Side-chain replacements in a nanobody against a CENP-V/GFA domain protein

The target is a CENP-V/GFA domain-containing protein from leotiomyceta.

Target sequence: MSSGSCWCGNIKYEFDGDSKHVILCHCLTCQKISGATNTANIPVARDKLTVTSGSPKSHTEKHEDGFNLTKFFCGDCGTTLYKQADADMFATVSLVQAGTLDGPAKDKISQPSAELNVKVRQPWLAEVGAAAQKQGFV

Starting nanobody sequence: QWQLVESGGGLVQAGGSLRLSCTASGFTLSDRVNGWYRQTAGNEREWVAFIYARGTTKYADSVKGRFTISRDNAKNTVYLQMNSLKPEDTAVYYCATLNILEDFRWSWGQGTPVTVSS

The two are predicted to dock like this:
């Protein structure tokens, strides 16, 4: 059982699973969502993620690649906890934001298995180790 | 042990048809992205077609209207129906599968060669 929370602690979540592979996404939407160069995403089957405290707000907008993306965030502190997309690749998962993990789950984060949308990676960032390098999402 | 086994390749005249099959053992295809790639001598593998867990499909422009990907969940098998074949379709065809919950990397079959004679 892995758990996480927003910055202020009002929203908490849990999910089942022992392994956490990370996907970095450099797309323009993820740059805006994070206010940084990318997002670090842990895919979780949607029925395995439970909000255990608080109620996240949501915002849905069309991604530059044409699918709808919804971020789920704390209305008090603004932390994005997870995202969901209706793109076929991601339609069955929630993308948990790795930086919101708490306790022992945080220590189990592996190095990224893939980097997505590397065509718009900030040019001063290097490739992460052995991660698969994807120009888009495949 | 997990395996992907392709079959159905061979020699065919231009304008002809072939149906490739890819059967998985040791895991289920229906909850994954399944696809076909192909490789010609001296080139990188190129994607041909994908079928997603929800059953939607995507095709490379070079094969749209000629190739059809489908999946039979009861047989744990993905098919590529190739019609109106051209000499430029000559390649080794690889079955591939990807599970976003695992490591976001493709797993490959051994490949099945297709030769289209003019």
């Amino acid at each position: 059982m892995s758990s996480g929370s927003c910055w202020c602690g009002n929203i908490k979540y849990e999910f089942d699973g022992d392994s956490k592979h990370v996907i970095l996404c450099h797309c323009l939407t993820c740059q805006k969502i994070s206010g940084a160069t990318n997002t670090a995403n842990i895919p979780v089957a949607r029925d395995k993620l439970t909000v255990t405290s608080g109620s996240p707000k949501s915002h849905t907008e069309k991604h530059e690649d044409g699918f709808n993306l919804t971020k789920f965030f704390c209305g008090d502190c603004g932390t994005t906890l997870y995202k969901q997309a209706d793109a076929d690749m991601f339609a069955t998962v929630s993308l948990v934001q790795a930086g919101t993990l708490d306790g022992p789950a945080k220590d189990k984060i592996s190095q990224p298995s893939a980097e997505l949308n590397v065509k718009v990676r900030q040019p001063w960032l290097a490739e992460v180790g052995a991660a698969a390098q994807k120009q888009g999402f495949v | 042990q997990w395996q992907l086994v392709e079959s159905g390749g061979g020699l065919v005249q231009a304008g002809g048809s072939l149906r490739l099959s890819c059967t998985a053992s040791g895991f289920t295809l229906s909850d994954r992205v399944n696809g076909w790639y192909r490789q010609t001598a001296g080139n990188e593998r190129e994607w041909v077609a994908f079928i997603y867990a929800r059953g939607t499909t995507k095709y490379a422009d070079s094969v749209k209207g000629r190739f059809t990907i489908s999946r039979d969940n009861a047989k744990n098998t993905v098919y590529l129906q190739m019609n109106s074949l051209k000499p430029e379709d000559t390649a080794v065809y690889y079955c591939a599968t990807l599970n976003i919950l695992e490591d976001f990397r493709w797993s490959w079959g051994q490949g099945t060669p297709v030769t289209v004679s003019s």

All structures and binding outcomes here come from computational prediction rather than measurement.

Round 1 makes the replacements Y52M, T56R and E102Q, which together are predicted to be strongly deleterious. In the starting binder's CDR2 loop, Tyr52 lies against target Asp88 and Met89, and Thr56 hydrogen-bonds to that aspartate. Glu102, in CDR3, only grazes target His21. The variant cannot be placed reliably, so damage to the CDR2 contacts is an inference. The starting design remains the current lead.

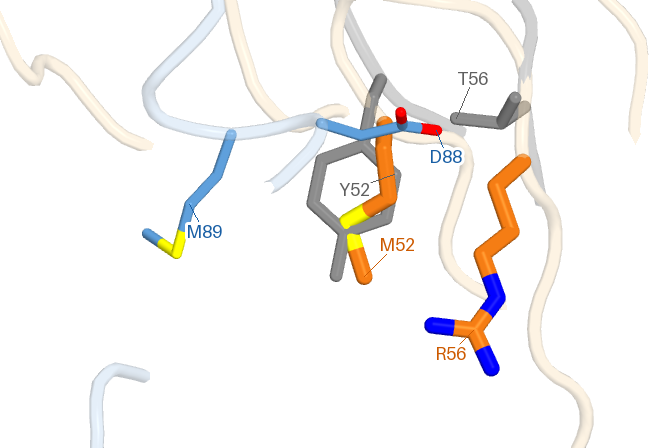
Y52M and T56R beside target Asp88 and Met89, with old side chains gray, new ones orange and target residues blue. Only one of the repeated predictions is pictured each time, with dashes for its possible hydrogen bonds; the text follows the consensus of the predictions, so the two can differ.

Round 2 pairs Y52R with E102S, and the prediction is again strongly deleterious. Arginine might seem a natural partner for target Asp88, but it removes the aromatic ring resting on that residue and Met89. No dependable binding geometry emerges to suggest a compensating salt bridge.

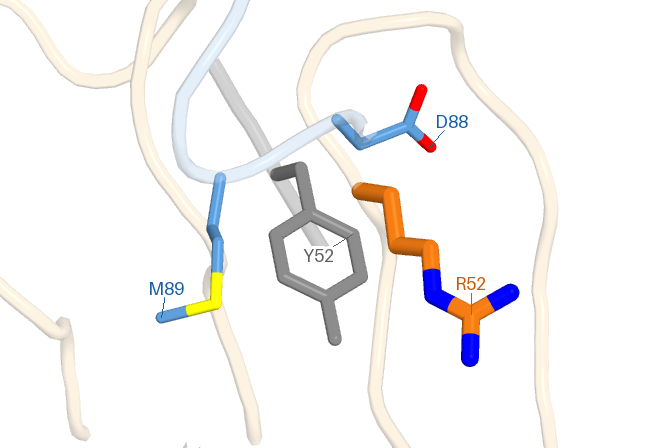
Y52R with target Asp88 and Met89.

In round 3, T56R, E102N and F104V are predicted to be deleterious. Binder Phe104 sits among target Ile23, Met89, Ala114, Leu116 and Lys134, a largely nonpolar patch that valine is probably too short to cover. The binder also loses the Thr56 hydroxyl, and its new position is too uncertain to separate these effects.

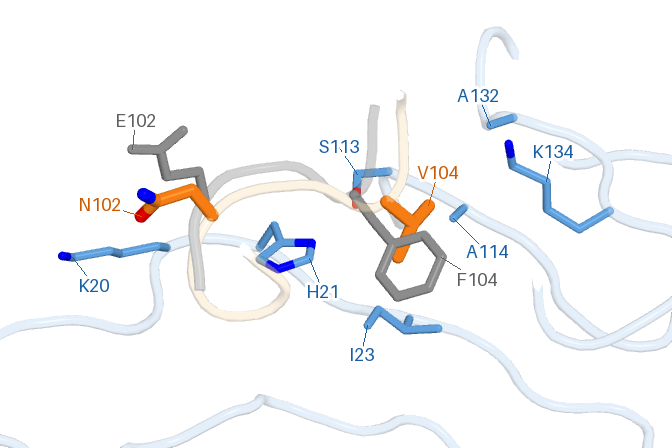
F104V and E102N near target Lys20, His21, Ile23, Ala114 and Lys134.

Round 4 tries F104Y and W106T, a combination predicted to be deleterious. Binder Tyr104 keeps the phenylalanine's contacts and adds a hydrogen bond to the backbone of target Phe137. Binder Thr106 hydrogen-bonds to target Lys134, which tryptophan only brushed, and the CDR2 backbone gains bonds to target Asp88. These apparent gains do not explain the result.

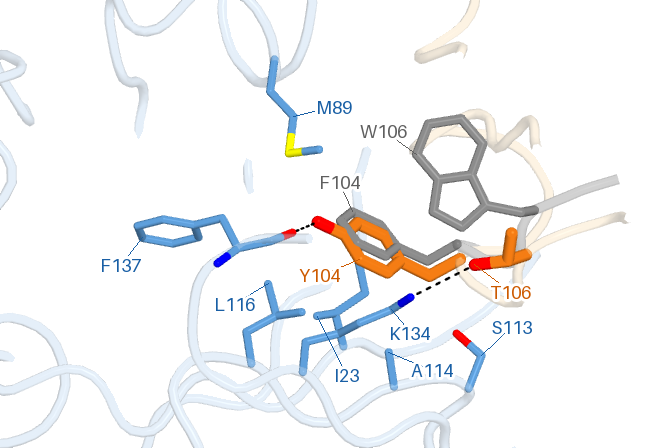
F104Y and W106T among target Ile23, Leu116, Lys134 and Phe137.

For round 5, T56R with L98H is predicted to be strongly deleterious. Binder Leu98 has only marginal contact with target Met89, whereas binder Thr56 bonds directly to target Asp88. The modelled complex is unreliable, but all three Arg56 variants have fared poorly, suggesting that a small hydroxyl suits this spot better than a long, charged chain.

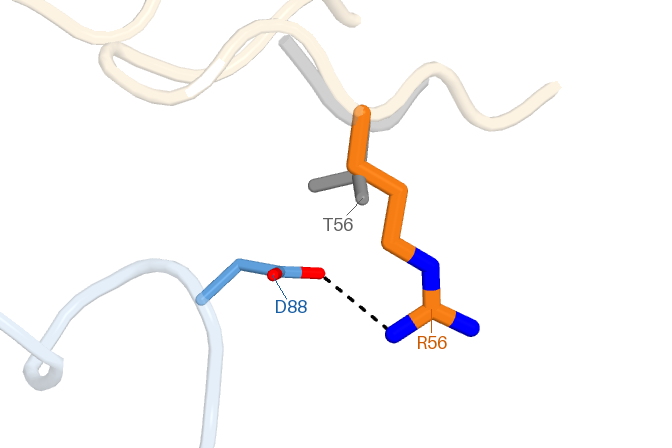
T56R next to target Asp88.

Round 6 introduces L101T and D103P and is predicted to be strongly deleterious. Binder Leu101 covers target Pro43, Val44, Ala45 and Val93, while binder Asp103 makes a backbone hydrogen bond to target Ser113. Threonine offers less nonpolar surface, and proline constrains the backbone and removes its amide hydrogen. Either could explain why no convincing complex appears.

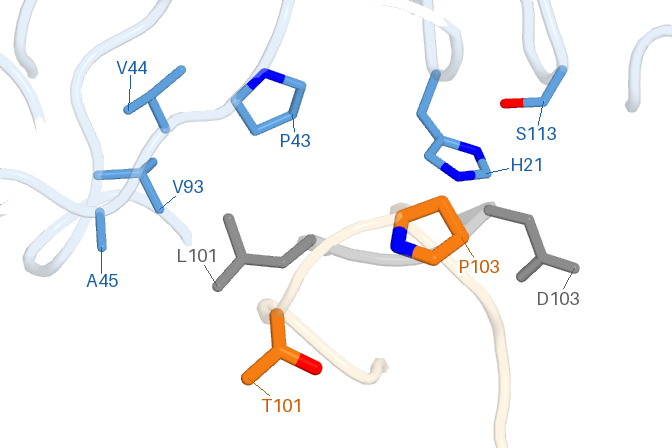
L101T and D103P with target Pro43, Val44, Ala45, Val93 and Ser113.

V33F and R105V, in round 7, are predicted to be deleterious. Val33 in CDR1 touches target Met89, and binder Arg105 hydrogen-bonds to the backbone of target Ala130. Phenylalanine may crowd the first site, and a valine side chain cannot donate a hydrogen bond at the second, though the variant's own contacts are unresolved.

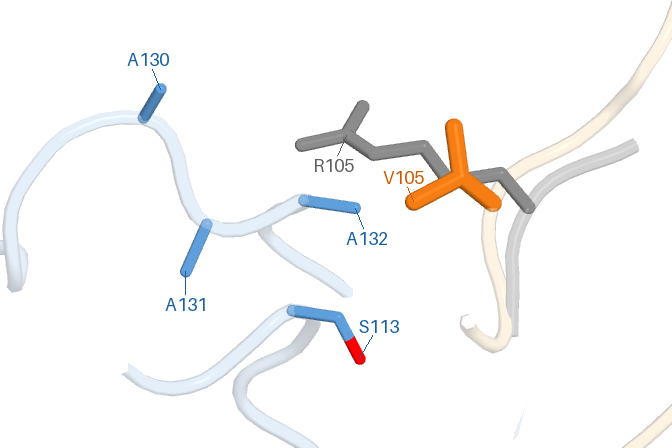
R105V near target Ser113, Ala130, Ala131 and Ala132.

Round 8 combines I100V with F104Y and is predicted to be beneficial. Binder Val100 keeps the backbone bond to target His21 and the packing against Pro43 and Phe90, while trading Ile23 and Val93 for Met89. Binder Tyr104 stays on its nonpolar patch and bonds to the backbone of target Phe137. Nearby, binder Leu101 gains a backbone bond to target His21, and binder Glu102 forms a salt bridge with target Lys20.

Since F104Y also appears in round 4, it does not guarantee a gain, and the smaller valine may help the loop settle. Both replacements are carried forward in the current lead.

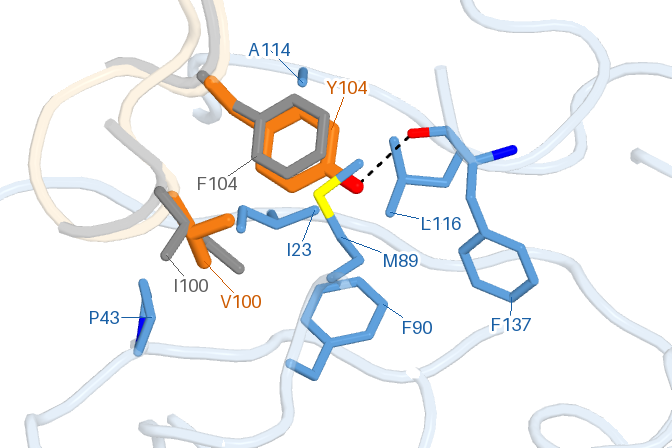
F104Y and I100V among target Ile23, Pro43, Met89, Phe90 and Phe137.

Round 9 brings Y52N, V100Y and L101K, with a strongly deleterious predicted effect. The binder loses its ring against target Met89, gains bulk where valine meets target Pro43 and Phe90, and puts a charge where leucine meets target Val44 and Val93. Each is a plausible liability, but there is no trustworthy pose to distinguish them.

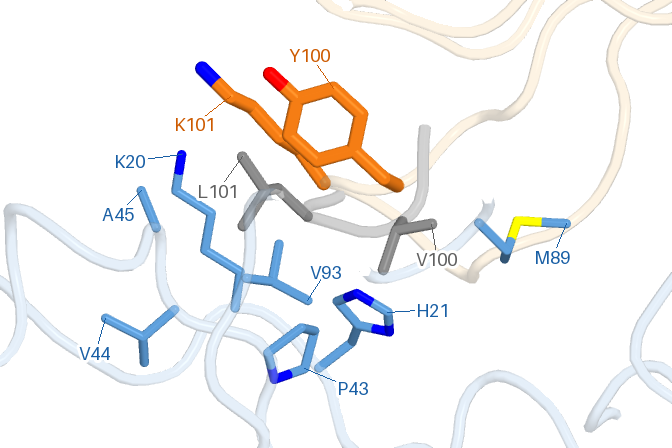
V100Y and L101K laid onto the earlier design's pose, near target His21, Pro43, Met89 and Val93.

In round 10, V100L and D103L are predicted to be strongly deleterious. Both positions keep their backbone bonds, and binder Leu103 adds contact with target His21, but binder Leu100 loses target Pro43. The bonds from binder Leu101 to target His21 and binder Arg54 to target Asp86 disappear, as does the salt bridge to target Lys20. Leucine's different shape may unseat the loop.

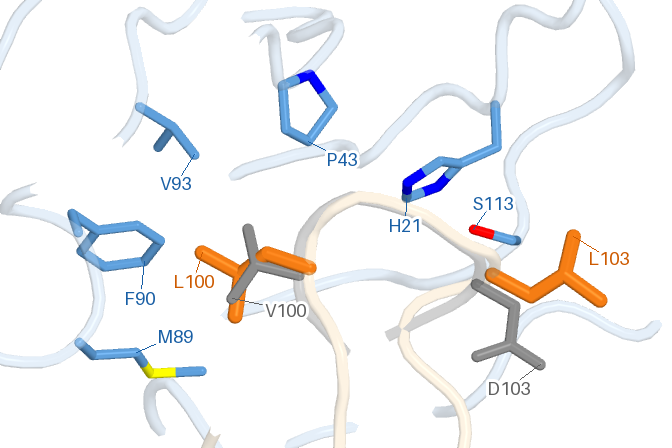
V100L and D103L with target His21, Pro43, Phe90 and Ser113.

Round 11 makes T56S and N99S, which are predicted to be beneficial. Binder Ser56 retains the hydrogen bond to target Asp88 and adds a backbone bond, perhaps because shedding a methyl group allows a closer approach. Binder position 99 has no persistent target contact before or after, though an indirect contribution is possible. Despite lost bonds from binder Arg54 to target Asp86 and binder Glu102 to target His21, this becomes the current lead.

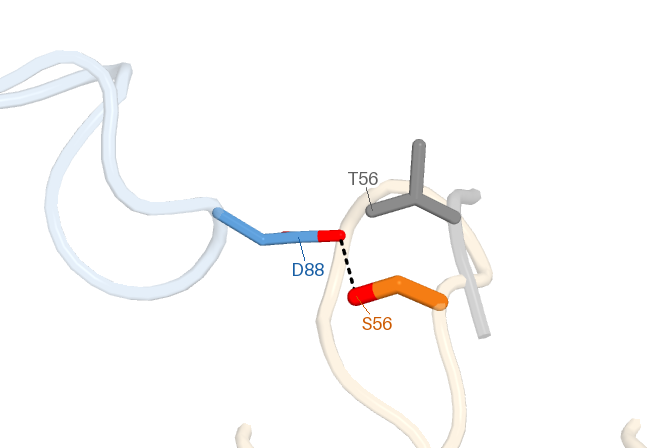
T56S beside target Asp88.

With V100M and W106F, round 12 is predicted to be strongly deleterious. Binder Phe106 preserves the tryptophan's contact with target Val138. Binder Met100 extends to target Val93, yet both it and neighbouring Leu101 lose their backbone bonds to target His21. Binder Glu102 regains such a bond but loses its salt bridge. The longer side chain may displace the loop.

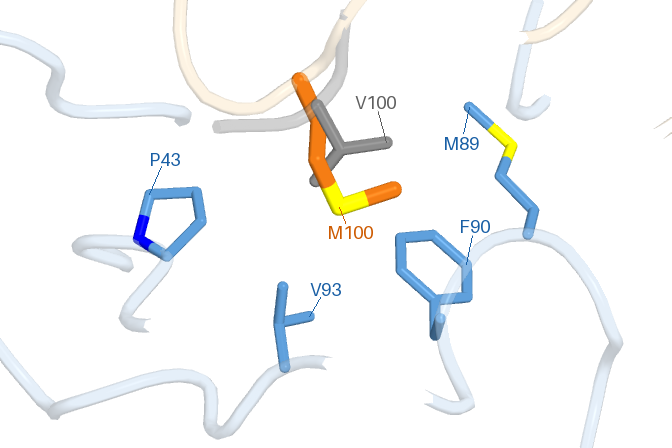
V100M among target Pro43, Met89, Phe90 and Val93.

Round 13 tests R54N, E102D and W106K, and the predicted outcome is strongly deleterious. In the current lead, Arg54 rests against target Asp88, Glu102 pairs with target Lys20, and Trp106 meets target Val138. The variant has no reliable placement, but the shorter asparagine and aspartate may fall short of their partners, and lysine lacks tryptophan's broad packing face.

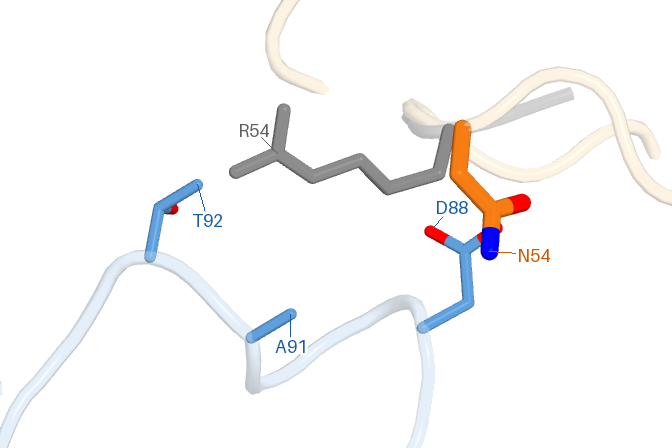
R54N laid onto the earlier design's pose, with target Asp88, Ala91 and Thr92.

A53K, V100I and W106L make up round 14 and are predicted to be strongly deleterious. Binder Ala53 bonds through its backbone to target Asp88, where lysine may be hard to accommodate, and leucine may not reproduce the tryptophan's contact with target Val138. The starting design binds in the model with Ile100, so that replacement alone is unlikely to explain this variant's lack of a credible pose.

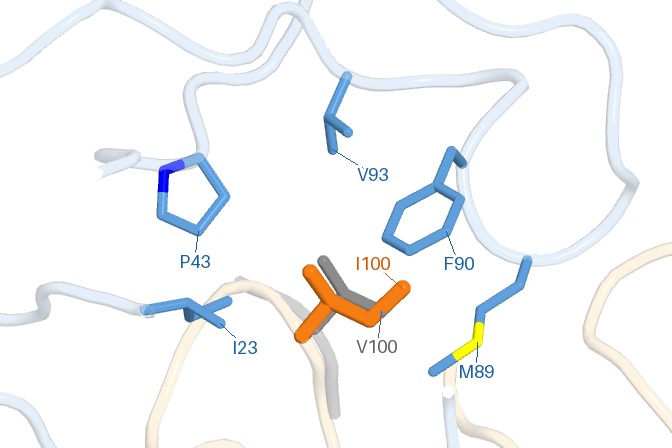
V100I with target Ile23, Pro43, Met89, Phe90 and Val93.

Round 15 pairs A53Y with Y104V, giving a strongly deleterious prediction. Binder Tyr53 keeps its backbone bond to target Asp88 and adds packing there. Binder Val104 gains a backbone bond to target Lys134, but the tyrosine's broad footprint shrinks to target Ala114, and the links to target Phe137, Ser113 and Lys20 go. Losing the ring is the likelier cause, consistent with round 3.

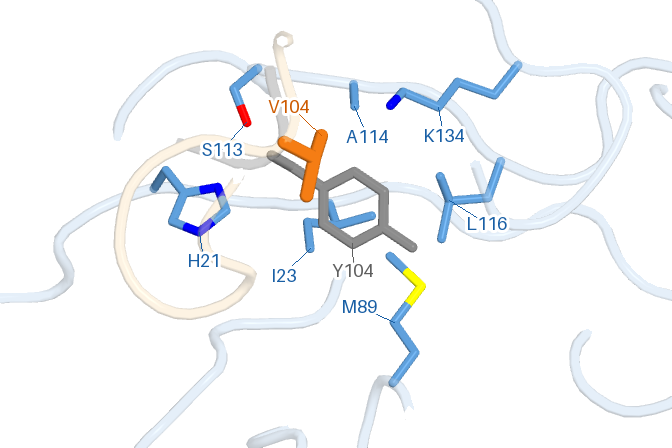
Y104V among target Ile23, Met89, Ala114, Leu116 and Lys134.

In round 16, V100Y and D103N are predicted to be strongly deleterious. The new contacts cannot be assigned with confidence. Asparagine could in principle keep the backbone bond to target Ser113, so suspicion falls on tyrosine, which is probably too large for the valine's place against target Pro43, Met89 and Phe90.

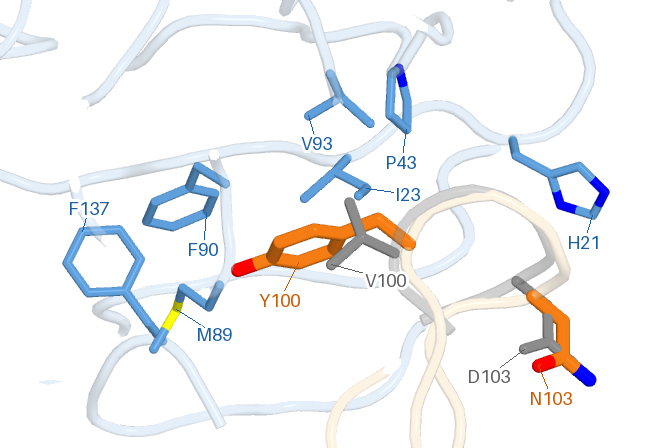
V100Y and D103N near target His21, Pro43, Met89 and Phe90.

Round 17 applies Y52V and S56T, also predicted to be strongly deleterious. Binder Val52 still touches target Asp88 and Met89, and binder Thr56 still hydrogen-bonds to the aspartate. However, the backbone bonds from binder Ala53 through Ser56 to that residue vanish. The aromatic ring, the small serine or both may support the loop shape those bonds require.

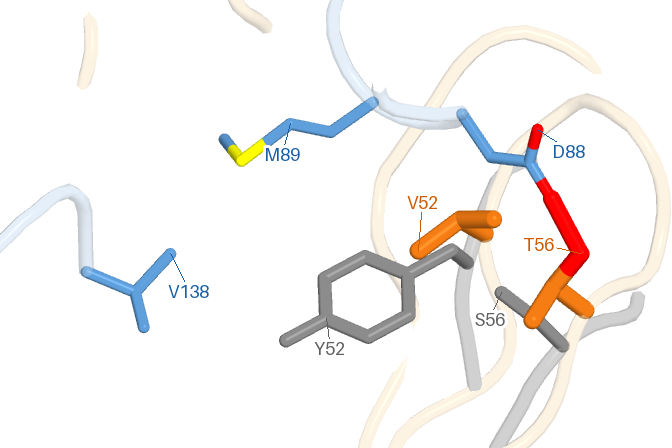
Y52V and S56T with target Asp88, Met89 and Val138.

Round 18 introduces D31S, A53P and W106T, together predicted to be beneficial. Binder Pro53 exchanges alanine's backbone bond for packing against target Asp88 and Met89, and may stiffen the turn. Binder Thr106 trades contact with target Val138 for a hydrogen bond to target Lys134, and binder Glu102 recovers its backbone bond to target His21. Binder position 31 has no lasting contact either way. W106T also appears in round 4, so its value may depend on context. All three replacements enter the current lead.

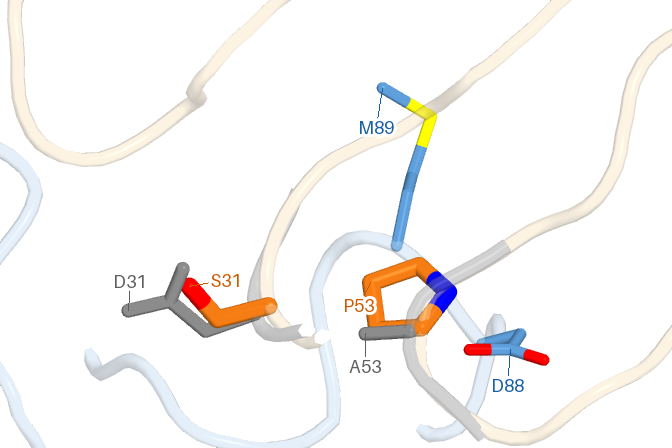
A53P and D31S, shown with target Asp88 and Met89.

The round 18 design is the best overall and is predicted to bind far better than the start, with a confidently modelled interface. It carries D31S, A53P, T56S, N99S, I100V, F104Y and W106T.

Final nanobody sequence: QWQLVESGGGLVQAGGSLRLSCTASGFTLSSRVNGWYRQTAGNEREWVAFIYPRGSTKYADSVKGRFTISRDNAKNTVYLQMNSLKPEDTAVYYCATLSVLEDYRTSWGQGTPVTVSS

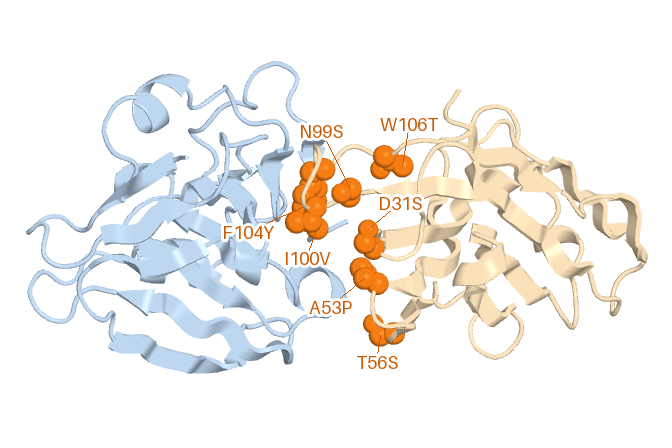
The whole final complex, with the target pale blue, the binder pale orange and side chains that differ from the start as orange spheres.

Because every round changes several residues, the preferences at individual positions are inferences. In CDR2, the predictions favor a compact turn that offers backbone hydrogen bonds to target Asp88. That means an aromatic Tyr52, a compact Pro53, retained Arg54 and Gly55, and a small hydroxyl at Ser56. Adding long, positive side chains at binder positions 52, 53 or 56 is disfavored in every combination tried, despite the nearby negative charge.

In CDR3, the predictions favor a small, branched Val100 and a nonpolar Leu101 against target Pro43 and Val93, with their backbones bonded to target His21. They favor Glu102 reaching target Lys20, Asp103 holding its backbone against target Ser113, and Arg105 bonding to target Ala130. Binder position 104 is best aromatic, with tyrosine covering target Ile23, Ala114 and Leu116 while bonding to target Phe137. Position 106 accommodates tryptophan or, in the final setting, threonine. The binder changes to avoid are leucine, methionine or tyrosine at 100, polar residues at 101, and loss of the ring at 52 or 104.